Side-chain preferences of a nanobody modelled against a CYTH domain-containing protein

The most distinctive residue of the site was the phenylalanine that ends the target chain, an aromatic ring lying against the nanobody's framework and CDR3. The target was a CYTH domain-containing protein from Bacteroidota, possibly one domain of a longer chain. All structures and binding outcomes described here came from computation, and none from experiment.

Target sequence: METREIRWFSTEPFNKIETTFNRLFAGSIIEEPERLDTYLYTSCNEVNIKIRDGQLDIKKRTSEPKSRIKIGSNGGYAEKWIKWSIDNPLHVRPSEHWYEVRKQRKLVFLDEHNKIMSYKEDDSKPIGLQIELTNLCVDEKTFHSIALEWTSKEYNQNDEILENLLKDSELKLLQSMGYPEYLSTIVNKPLALLEF

Starting nanobody: EVQLQASGGGFVQPGGSLRLSCAASGATDDVYAMGWFRQAPGKEREFVSAINLIFEGLHYYADSVKGRFTISRDNSKNTVYLQMNSLRAEDTATYYCAWKALLDTGSTYVYWGQGTQVTVSS

In silico complex, binder last:
Amino acid sequence: METREIRWFSTEPFNKIETTFNRLFAGSIIEEPERLDTYLYTSCNEVNIKIRDGQLDIKKRTSEPKSRIKIGSNGGYAEKWIKWSIDNPLHVRPSEHWYEVRKQRKLVFLDEHNKIMSYKEDDSKPIGLQIELTNLCVDEKTFHSIALEWTSKEYNQNDEILENLLKDSELKLLQSMGYPEYLSTIVNKPLALLEF
Amino acid sequence: EVQLQASGGGFVQPGGSLRLSCAASGATDDVYAMGWFRQAPGKEREFVSAINLIFEGLHYYADSVKGRFTISRDNSKNTVYLQMNSLRAEDTATYYCAWKALLDTGSTYVYWGQGTQVTVSS
Repeated sequence: METREIRWFSTEPFNKIETTFNRLFAGSIIEEPERLDTYLYTSCNEVNIKIRDGQLDIKKRTSEPKSRIKIGSNGGYAEKWIKWSIDNPLHVRPSEHWYEVRKQRKLVFLDEHNKIMSYKEDDSKPIGLQIELTNLCVDEKTFHSIALEWTSKEYNQNDEILENLLKDSELKLLQSMGYPEYLSTIVNKPLALLEF
Repeated sequence: EVQLQASGGGFVQPGGSLRLSCAASGATDDVYAMGWFRQAPGKEREFVSAINLIFEGLHYYADSVKGRFTISRDNSKNTVYLQMNSLRAEDTATYYCAWKALLDTGSTYVYWGQGTQVTVSS
């Protein structure tokens, strides 16, 4: 499955975005219980490997790194990913190569025309746009993320609903990254790492 | 183009303190990490401390300096500090600051400052 994603991370809550999200999408927000995703650190920003509830997800980035786009006045780096999911993965214990990411997500699903859609969890993959607000805990440190993830081939970043969602936000371009880069930024090996 | 000005070195007795500064000028909006490294004569350059400029509160220290050194940033300036307390003879070295930046191409680049000498001696 191919997706197009834009994601931002922060140590501070996205309070203005969350307020707008709750207002715009009231009644359609899916609030997930806390979950554990376990990521394999590969030191490669093009590959994302994780385990969730006995499912192995492998993502490979297919776009050029740091492909800059705008949504309203906000800049971000768009990434294209191809995803494979495998049931019954290897049994994995936490170790120096695997990082536990505790997540609590709020989701809304929009169709290919950015209209709010009802989605029931039955393992069917929706076609359209997923908007995600996530509280993250990694190694006792708290982070926050917002993501726009398109599963449709067409995407409209100029839609007023997205511009309204991100209006008055203080998203910084350098906060925009995928999970592999995010994890490499926050774990034992800082980005400034050895080649500093 | 970023230019780095490191300062604050000097002579100090064991147990003393020094504060190093690294000031950056130029286009710094694309800089996301800063680090301090040191090199004693006849030794390889080694990591001392780093601060993440994107995720506030993420500070990193080599085991040899944990608890004695503190890295910090001026909220209103492009300046990063290394507060060095409880200095020991083995901390004697030339200290270098470095800034890691993201280029428009998506690659990273490291800017190095000139070194500042720290000498800890009785």

Residues were numbered sequentially along each chain, without an antibody numbering scheme. At the start, the target's terminal Phe196 met binder Phe37, Ala98, Val110 and Trp112. CDR2 lay against target Phe9 to Thr11, Phe143 and the stretch from Leu174 to Ile186, while CDR3 reached target Lys66. Each mutant was built from and compared with the best design so far, called the template. All changes were in the binder.

1. M34I, F55V, A98I and V110Y together were predicted to weaken binding greatly. The mutant could not be placed reliably on the target. Binder Phe55 in CDR2 had covered a broad patch including target Phe9, Thr11, Tyr182 and Ile186, while Ala98 and Val110 in CDR3 had flanked target Phe196. Met34 in CDR1 had made no steady contact. Crowding around the terminal ring was one possible cause, but no change was tested alone.

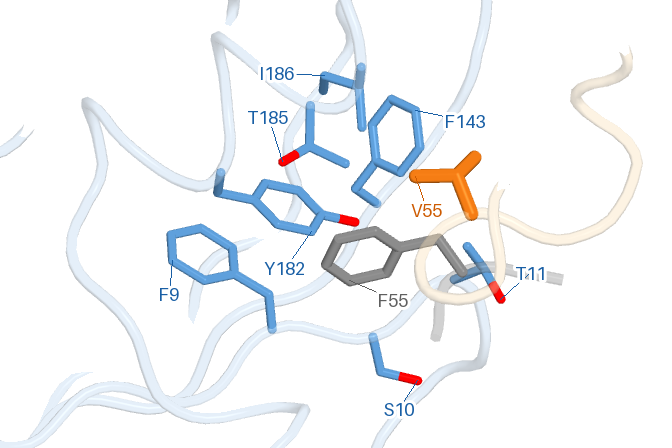
F55V near target Phe9, Thr11, Tyr182 and Ile186, with the old side chain in gray, the new one in orange and target residues in blue. These views use one predicted model apiece and draw its polar contacts as dashes; the text counts only contacts that most of the models share.

2. Combining M34Y, N52Q, L58W and K100Y also weakened predicted binding severely, leaving no dependable model of the complex. In CDR2, Leu58 had rested against target Lys141, Phe143 and Ile186, and Asn52 had grazed target Thr185. Lys100 in CDR3 had only brushed target Ala192. The added bulk may have been too much for these positions, or for Met34 away from the interface.

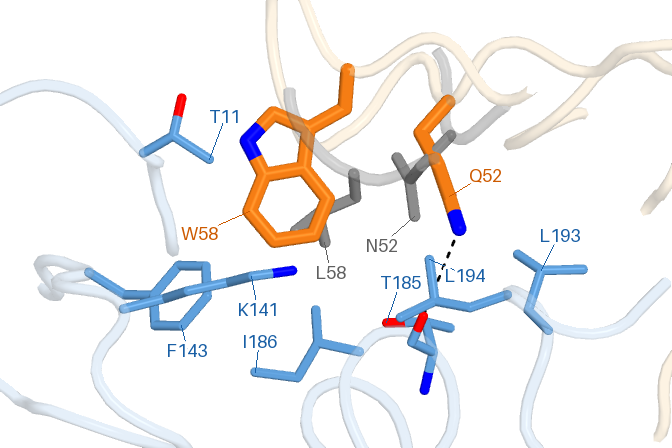
L58W and N52Q with target Lys141, Phe143, Thr185 and Ile186.

3. The pair I54F and G106S was predicted to weaken binding, and the binder's position became uncertain. Ile54 in CDR2 had leaned on target Leu174 and Gln175, whereas Gly106 in CDR3 had scarcely reached target Lys66. Either the ring fitted poorly or the loop needed glycine's flexibility, and the pair could not distinguish these possibilities.

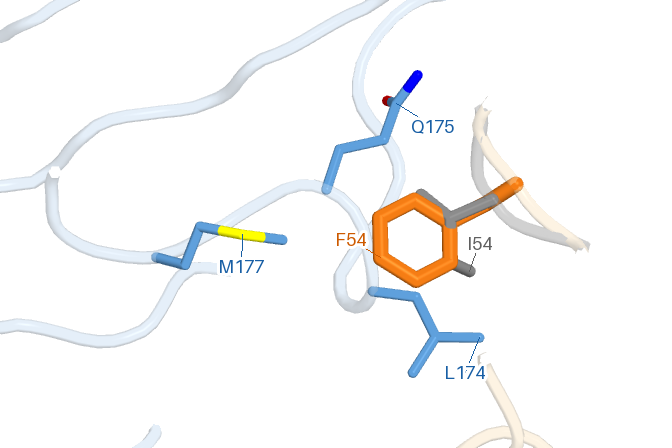
I54F beside target Leu174, Gln175 and Met177.

4. F55Q alone was predicted to strengthen binding greatly. The phenylalanine had touched a wide area without forming hydrogen bonds. The glutamine bonded to the backbone of target Phe9 and Thr11 and to target Tyr182, while staying against Ser10. Nearby, binder Leu58 left target Lys141 and Phe143 for Thr11. An amide can both donate and accept hydrogen bonds, so it probably satisfied polar groups that the ring had merely covered. This mutant became the template.

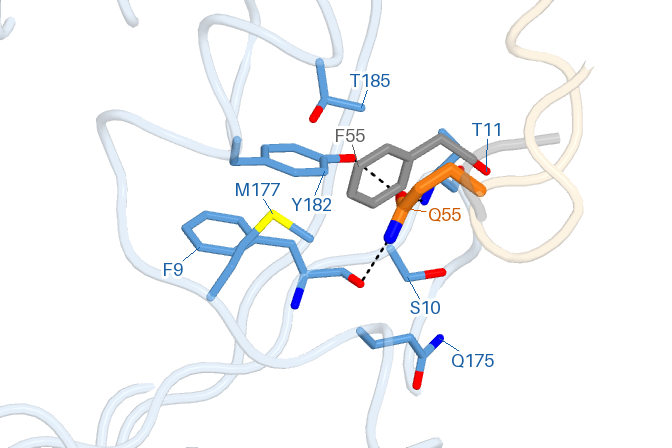
F55Q among target Phe9, Ser10, Thr11 and Tyr182.

5. A large drop in predicted binding followed Q55V, E56L, K100F and V110W. No reliable complex emerged. Valine could not reproduce the side-chain hydrogen bonds of Gln55, nor phenylalanine the bond from Lys100 to the backbone of target Ala192. Glu56 in CDR2 had touched target Glu12 and bonded through its own backbone to Thr11, and Val110 had lain against target Phe196. Lost polar contacts were a plausible cause, though added bulk may have contributed.

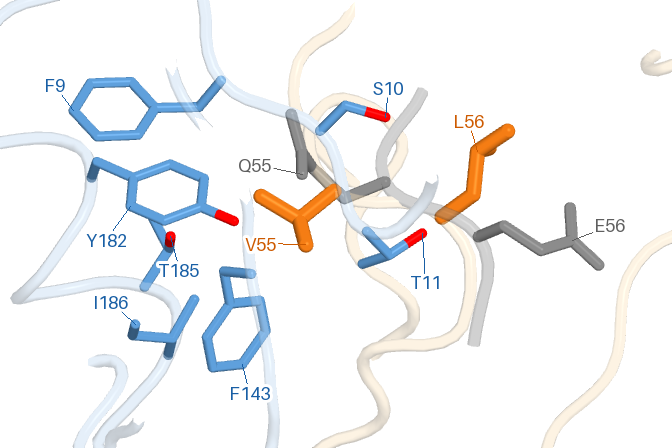
Q55V and E56L near target Phe9, Ser10, Thr11 and Tyr182.

6. A33Y with I54V was predicted to strengthen binding. In CDR1, Ala33 had touched only target Leu193, whereas the tyrosine also reached Phe196. Val54 kept the isoleucine's contacts with target Leu174 and Gln175, and binder Ala50 gained one with Leu193. Fuller coverage of the target's hydrophobic tail offered a likely explanation, although neither change was isolated. Both were carried into the new template.

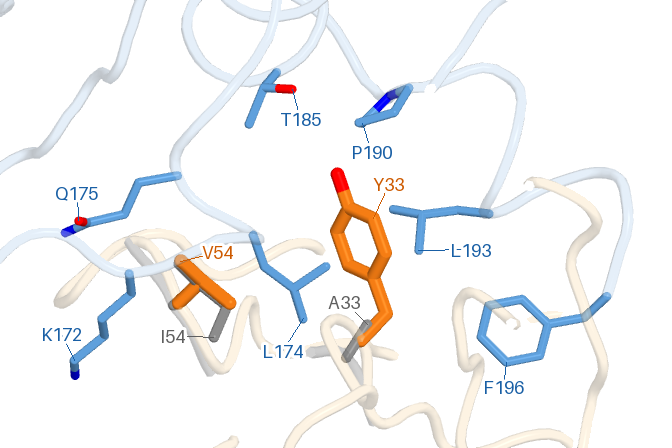
I54V and A33Y with target Leu174, Gln175, Leu193 and Phe196.

7. L102M left predicted binding essentially unchanged. Leu102 in CDR3 had touched target Lys66, Tyr77 and Leu174, and methionine kept all but Tyr77. The position appeared to tolerate a more flexible side chain of similar size. The template retained leucine.

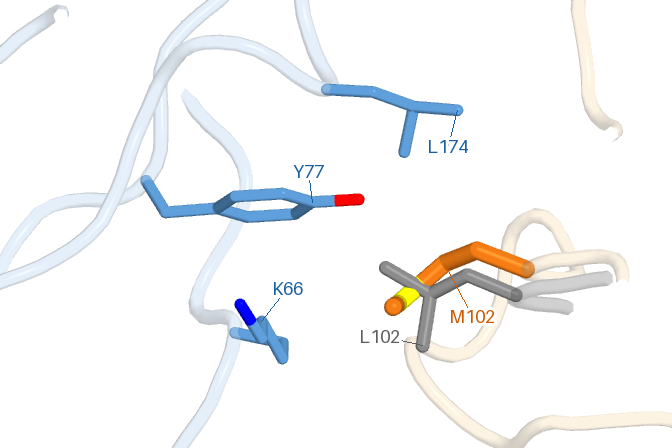
L102M beside target Lys66, Tyr77 and Leu174.

8. The single change N52E was predicted to weaken binding sharply. Asn52 had only grazed target Thr185, yet the mutant had no well-defined placement. So light a contact did not explain the loss. A longer, charged side chain may have been hard to accommodate at the interface, or may have disturbed CDR2.

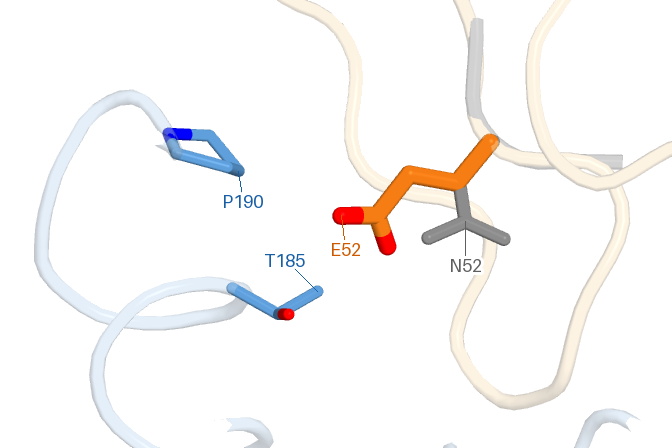
N52E, laid onto the template's pose, near target Thr185 and Pro190.

9. With V110T, predicted binding weakened. Val110 had lain against target Phe196, whereas threonine made no steady contact. The two side chains are similar in shape, so replacing a methyl with a hydroxyl probably cost a nonpolar contact that mattered in this template.

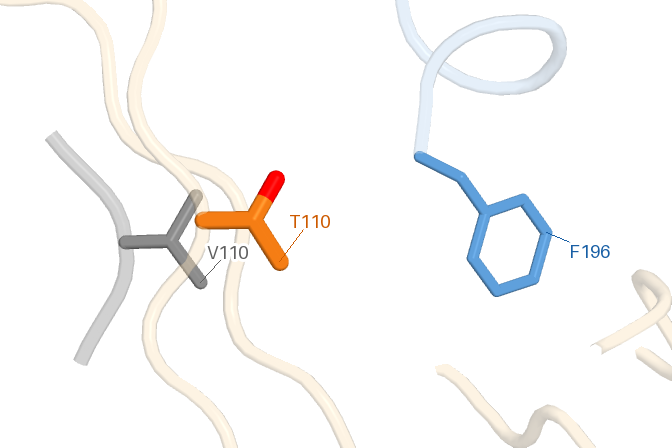
V110T next to target Phe196.

10. Y33A and Q55F, both returns to starting residues, were predicted to weaken binding greatly. Ala33 held neither target Leu193 nor Phe196, and Phe55 recovered its broad contact patch at the expense of the glutamine's hydrogen bonds. The binder shifted: its Phe37 left target Phe196 and its Tyr60 left Leu193. A new bond from binder Asn52 to the backbone of target Thr185 evidently did not compensate. The result agreed with mutant 4, though both reversions could have contributed.

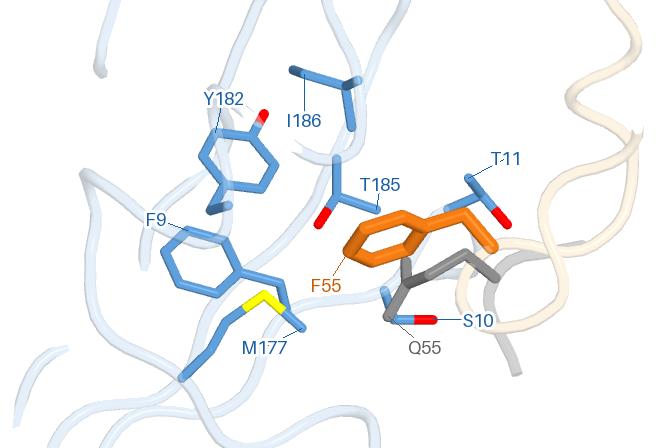
Q55F among target Phe9, Thr11, Tyr182 and Ile186.

11. L58F by itself caused a steep fall in predicted binding. Leu58 had sat against target Thr11, Thr185 and Ile186, and with phenylalanine the complex could no longer be modelled with confidence. Since both residues are hydrophobic, size or shape was the likely problem, consistent with the tryptophan in mutant 2.

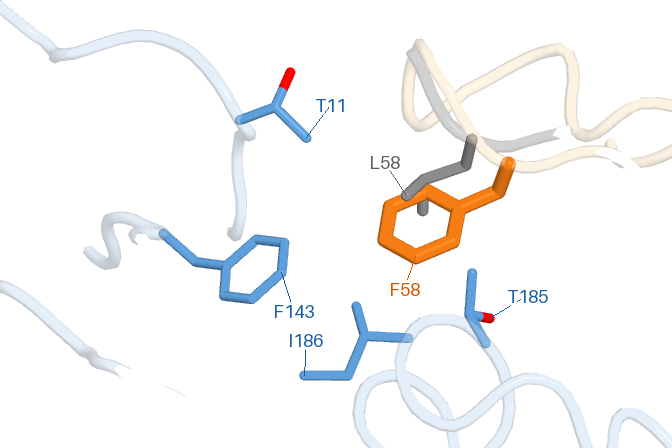
L58F near target Thr11, Phe143, Thr185 and Ile186.

12. The set V31A, Q55F, T105D and Y109K was predicted to weaken binding. Phe55 again replaced hydrogen bonds with broad surface contact, and binder Trp112 lost target Phe196. Position 31 in CDR1 only brushed target Leu174 before and after, and CDR3 positions 105 and 109 made no steady contact in either form. Loss of the amide was the most evident suspect, but it was not isolated.

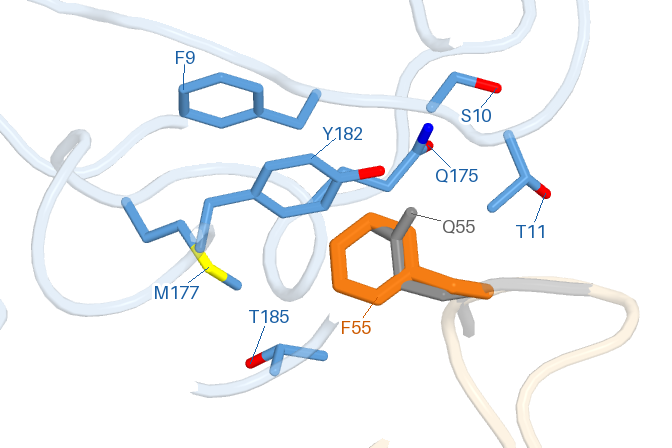
Q55F with target Phe9, Thr11, Gln175, Met177 and Tyr182.

13. Q55L on its own was predicted to weaken binding greatly. Leucine still touched target Phe9, Ser10, Thr11 and Tyr182 but formed none of the glutamine's hydrogen bonds. Contacts elsewhere also rearranged, with binder Tyr33 and Ala50 losing target Leu193. Because leucine is close to glutamine in size, the comparison suggested that this pocket rewarded hydrogen bonding over simple filling.

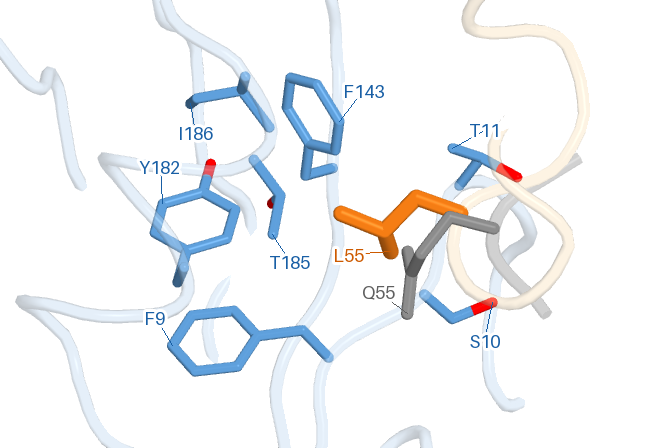
Q55L among target Phe9, Ser10, Thr11 and Tyr182.

14. Predicted binding was much weaker with Y32F, G35K, V54I and A98V, and no trustworthy arrangement was found. Tyr32 in CDR1 had touched target Leu174, as had Val54, and isoleucine at 54 had been accommodated in earlier templates. Gly35 had just reached target Phe196 and Ala98 had lain against it. Enlarging those two small residues may have taken up the room that the ring needed.

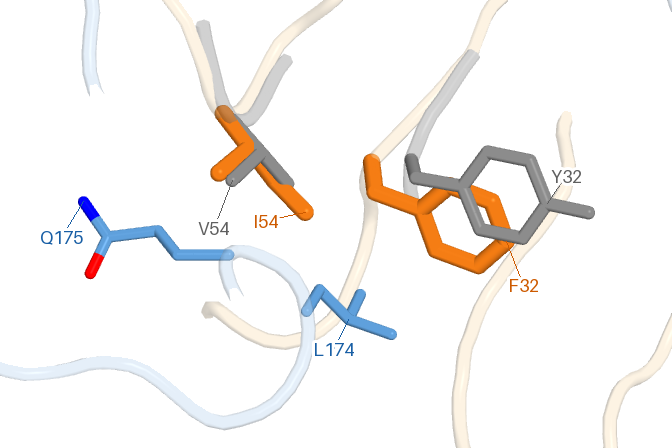
V54I and Y32F, laid onto the template's pose, beside target Leu174 and Gln175.

15. Y32K, M34A, L102Q and T105D together were predicted to strengthen binding. Lys32 gave up the tyrosine's contact with target Leu174 and formed a salt bridge with Glu181, despite lying near the like charge of target Lys66. Gln102 hydrogen-bonded to target Tyr77 and kept the leucine's contact with Leu174, though not with Lys66. Asp105 came lightly against target Pro65 and Lys66, Ala34 made no steady contact, and binder Phe47 lost target Leu193. The new polar pairings were plausible sources of the gain, but credit could not be divided. All four changes entered the template.

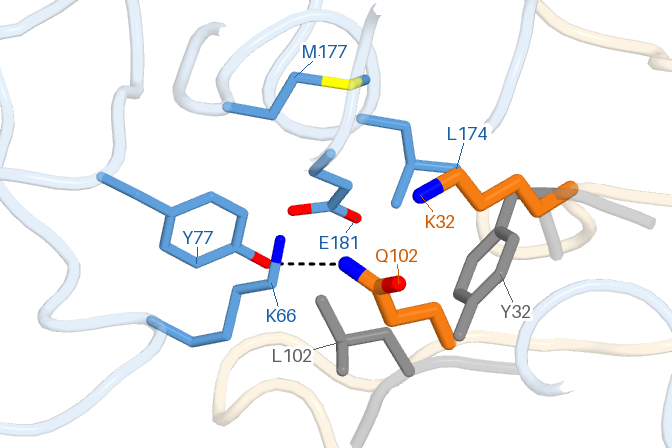
L102Q and Y32K with target Lys66, Tyr77, Leu174 and Glu181.

16. V110T, repeated on this template, made no appreciable difference to predicted binding. Threonine again lost target Phe196, and binder Tyr60 lost target Asn188. This time, however, binder Tyr33 gained target Pro190, and binder Phe47 gained Lys189 and Leu193. These contacts may have offset the loss seen in mutant 9. Valine was retained.

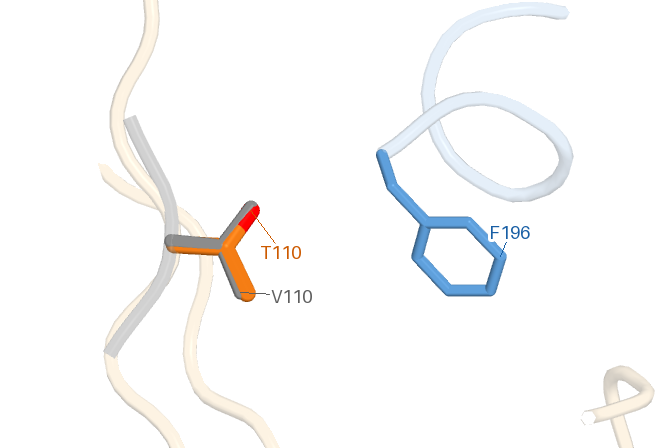
V110T beside target Phe196.

17. L58P, A98G, D105S and G106A were jointly predicted to weaken binding by a wide margin. The model gave no settled placement. Leu58 had met target Thr11, Thr185 and Ile186, Ala98 had met target Phe196, and Asp105 and Gly106 had made only glancing contacts around target Lys66. Proline restricts the backbone and glycine removes the side chain, so either loop distortion or lost contact could have been responsible.

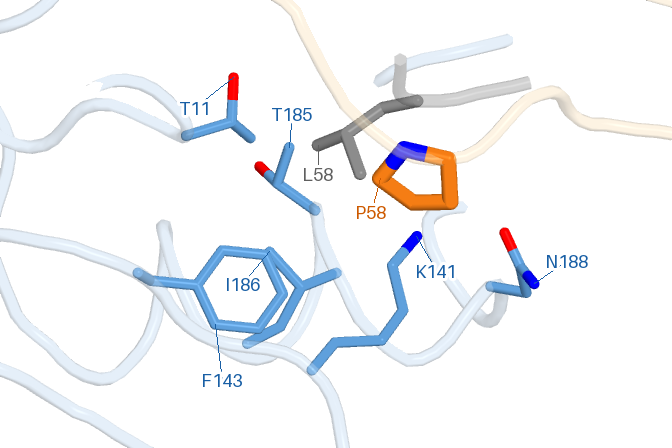
L58P, laid onto the template's pose, near target Thr11, Thr185 and Ile186.

18. L58A with D104S was likewise predicted to weaken binding greatly, and the binder's location was left unresolved. Alanine removed most of the side chain that had met target Thr11, Thr185 and Ile186. Asp104 in CDR3 had formed a salt bridge with target Arg68, touched Leu173 and bonded through its own backbone to Tyr77. Serine could not supply the charge, so either change could have explained the loss.

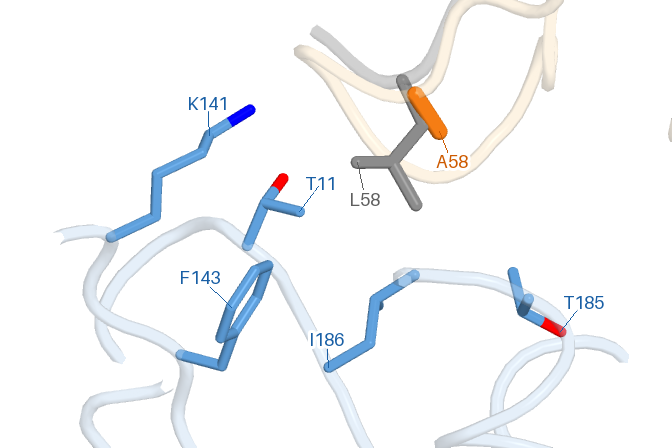
L58A, laid onto the template's pose, near target Thr11, Phe143, Thr185 and Ile186.

Mutant 15 was the best design overall. It carried Y32K, A33Y, M34A, I54V, F55Q, L102Q and T105D, had a confidently modelled interface and was predicted to bind far more strongly than the starting nanobody.

Final nanobody: EVQLQASGGGFVQPGGSLRLSCAASGATDDVKYAGWFRQAPGKEREFVSAINLVQEGLHYYADSVKGRFTISRDNSKNTVYLQMNSLRAEDTATYYCAWKAQLDDGSTYVYWGQGTQVTVSS

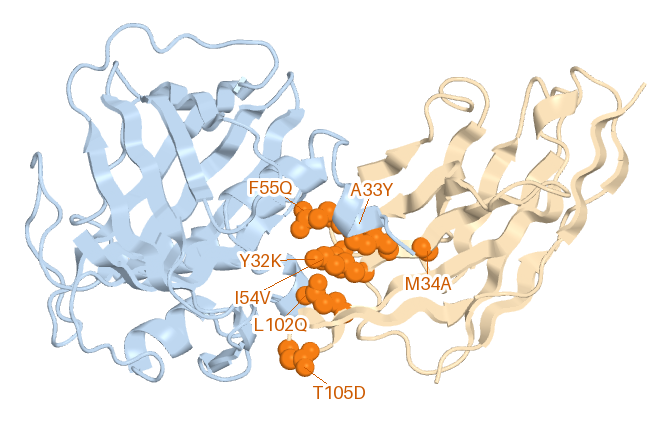
The whole final complex, with the target in pale blue, the binder in pale orange and side chains that differ from the start as orange spheres.

The predictions most clearly favored glutamine at binder position 55, hydrogen-bonded to target Tyr182 and the backbone of Phe9 and Thr11. Phenylalanine and leucine were both much poorer there. They also favored leucine at 58, against target Thr11, Thr185 and Ile186. Every mutant with a larger or smaller residue there fared badly, although only phenylalanine was tested alone.

At the target's tail, the favored arrangement placed binder Tyr33 on Leu193 and surrounded Phe196 with binder Phe37, Ala98, Lys100, Val110 and Trp112, with Lys100 also bonding to the backbone of target Ala192. Valine at 110 mattered in one template but was replaceable by threonine in another. A compact aliphatic residue at 54 suited target Leu174 and Gln175. The best design also paired binder Lys32 with target Glu181, Gln102 with Tyr77 and Asp104 with Arg68, although none of these pairings was tested in isolation.

The predictions argued against hydrophobic residues at 55, an aromatic ring at 58 and glutamate at 52. On the weaker evidence of combined changes, they also discouraged added bulk at 35, 98, 100 and 110, around the target's terminal phenylalanine.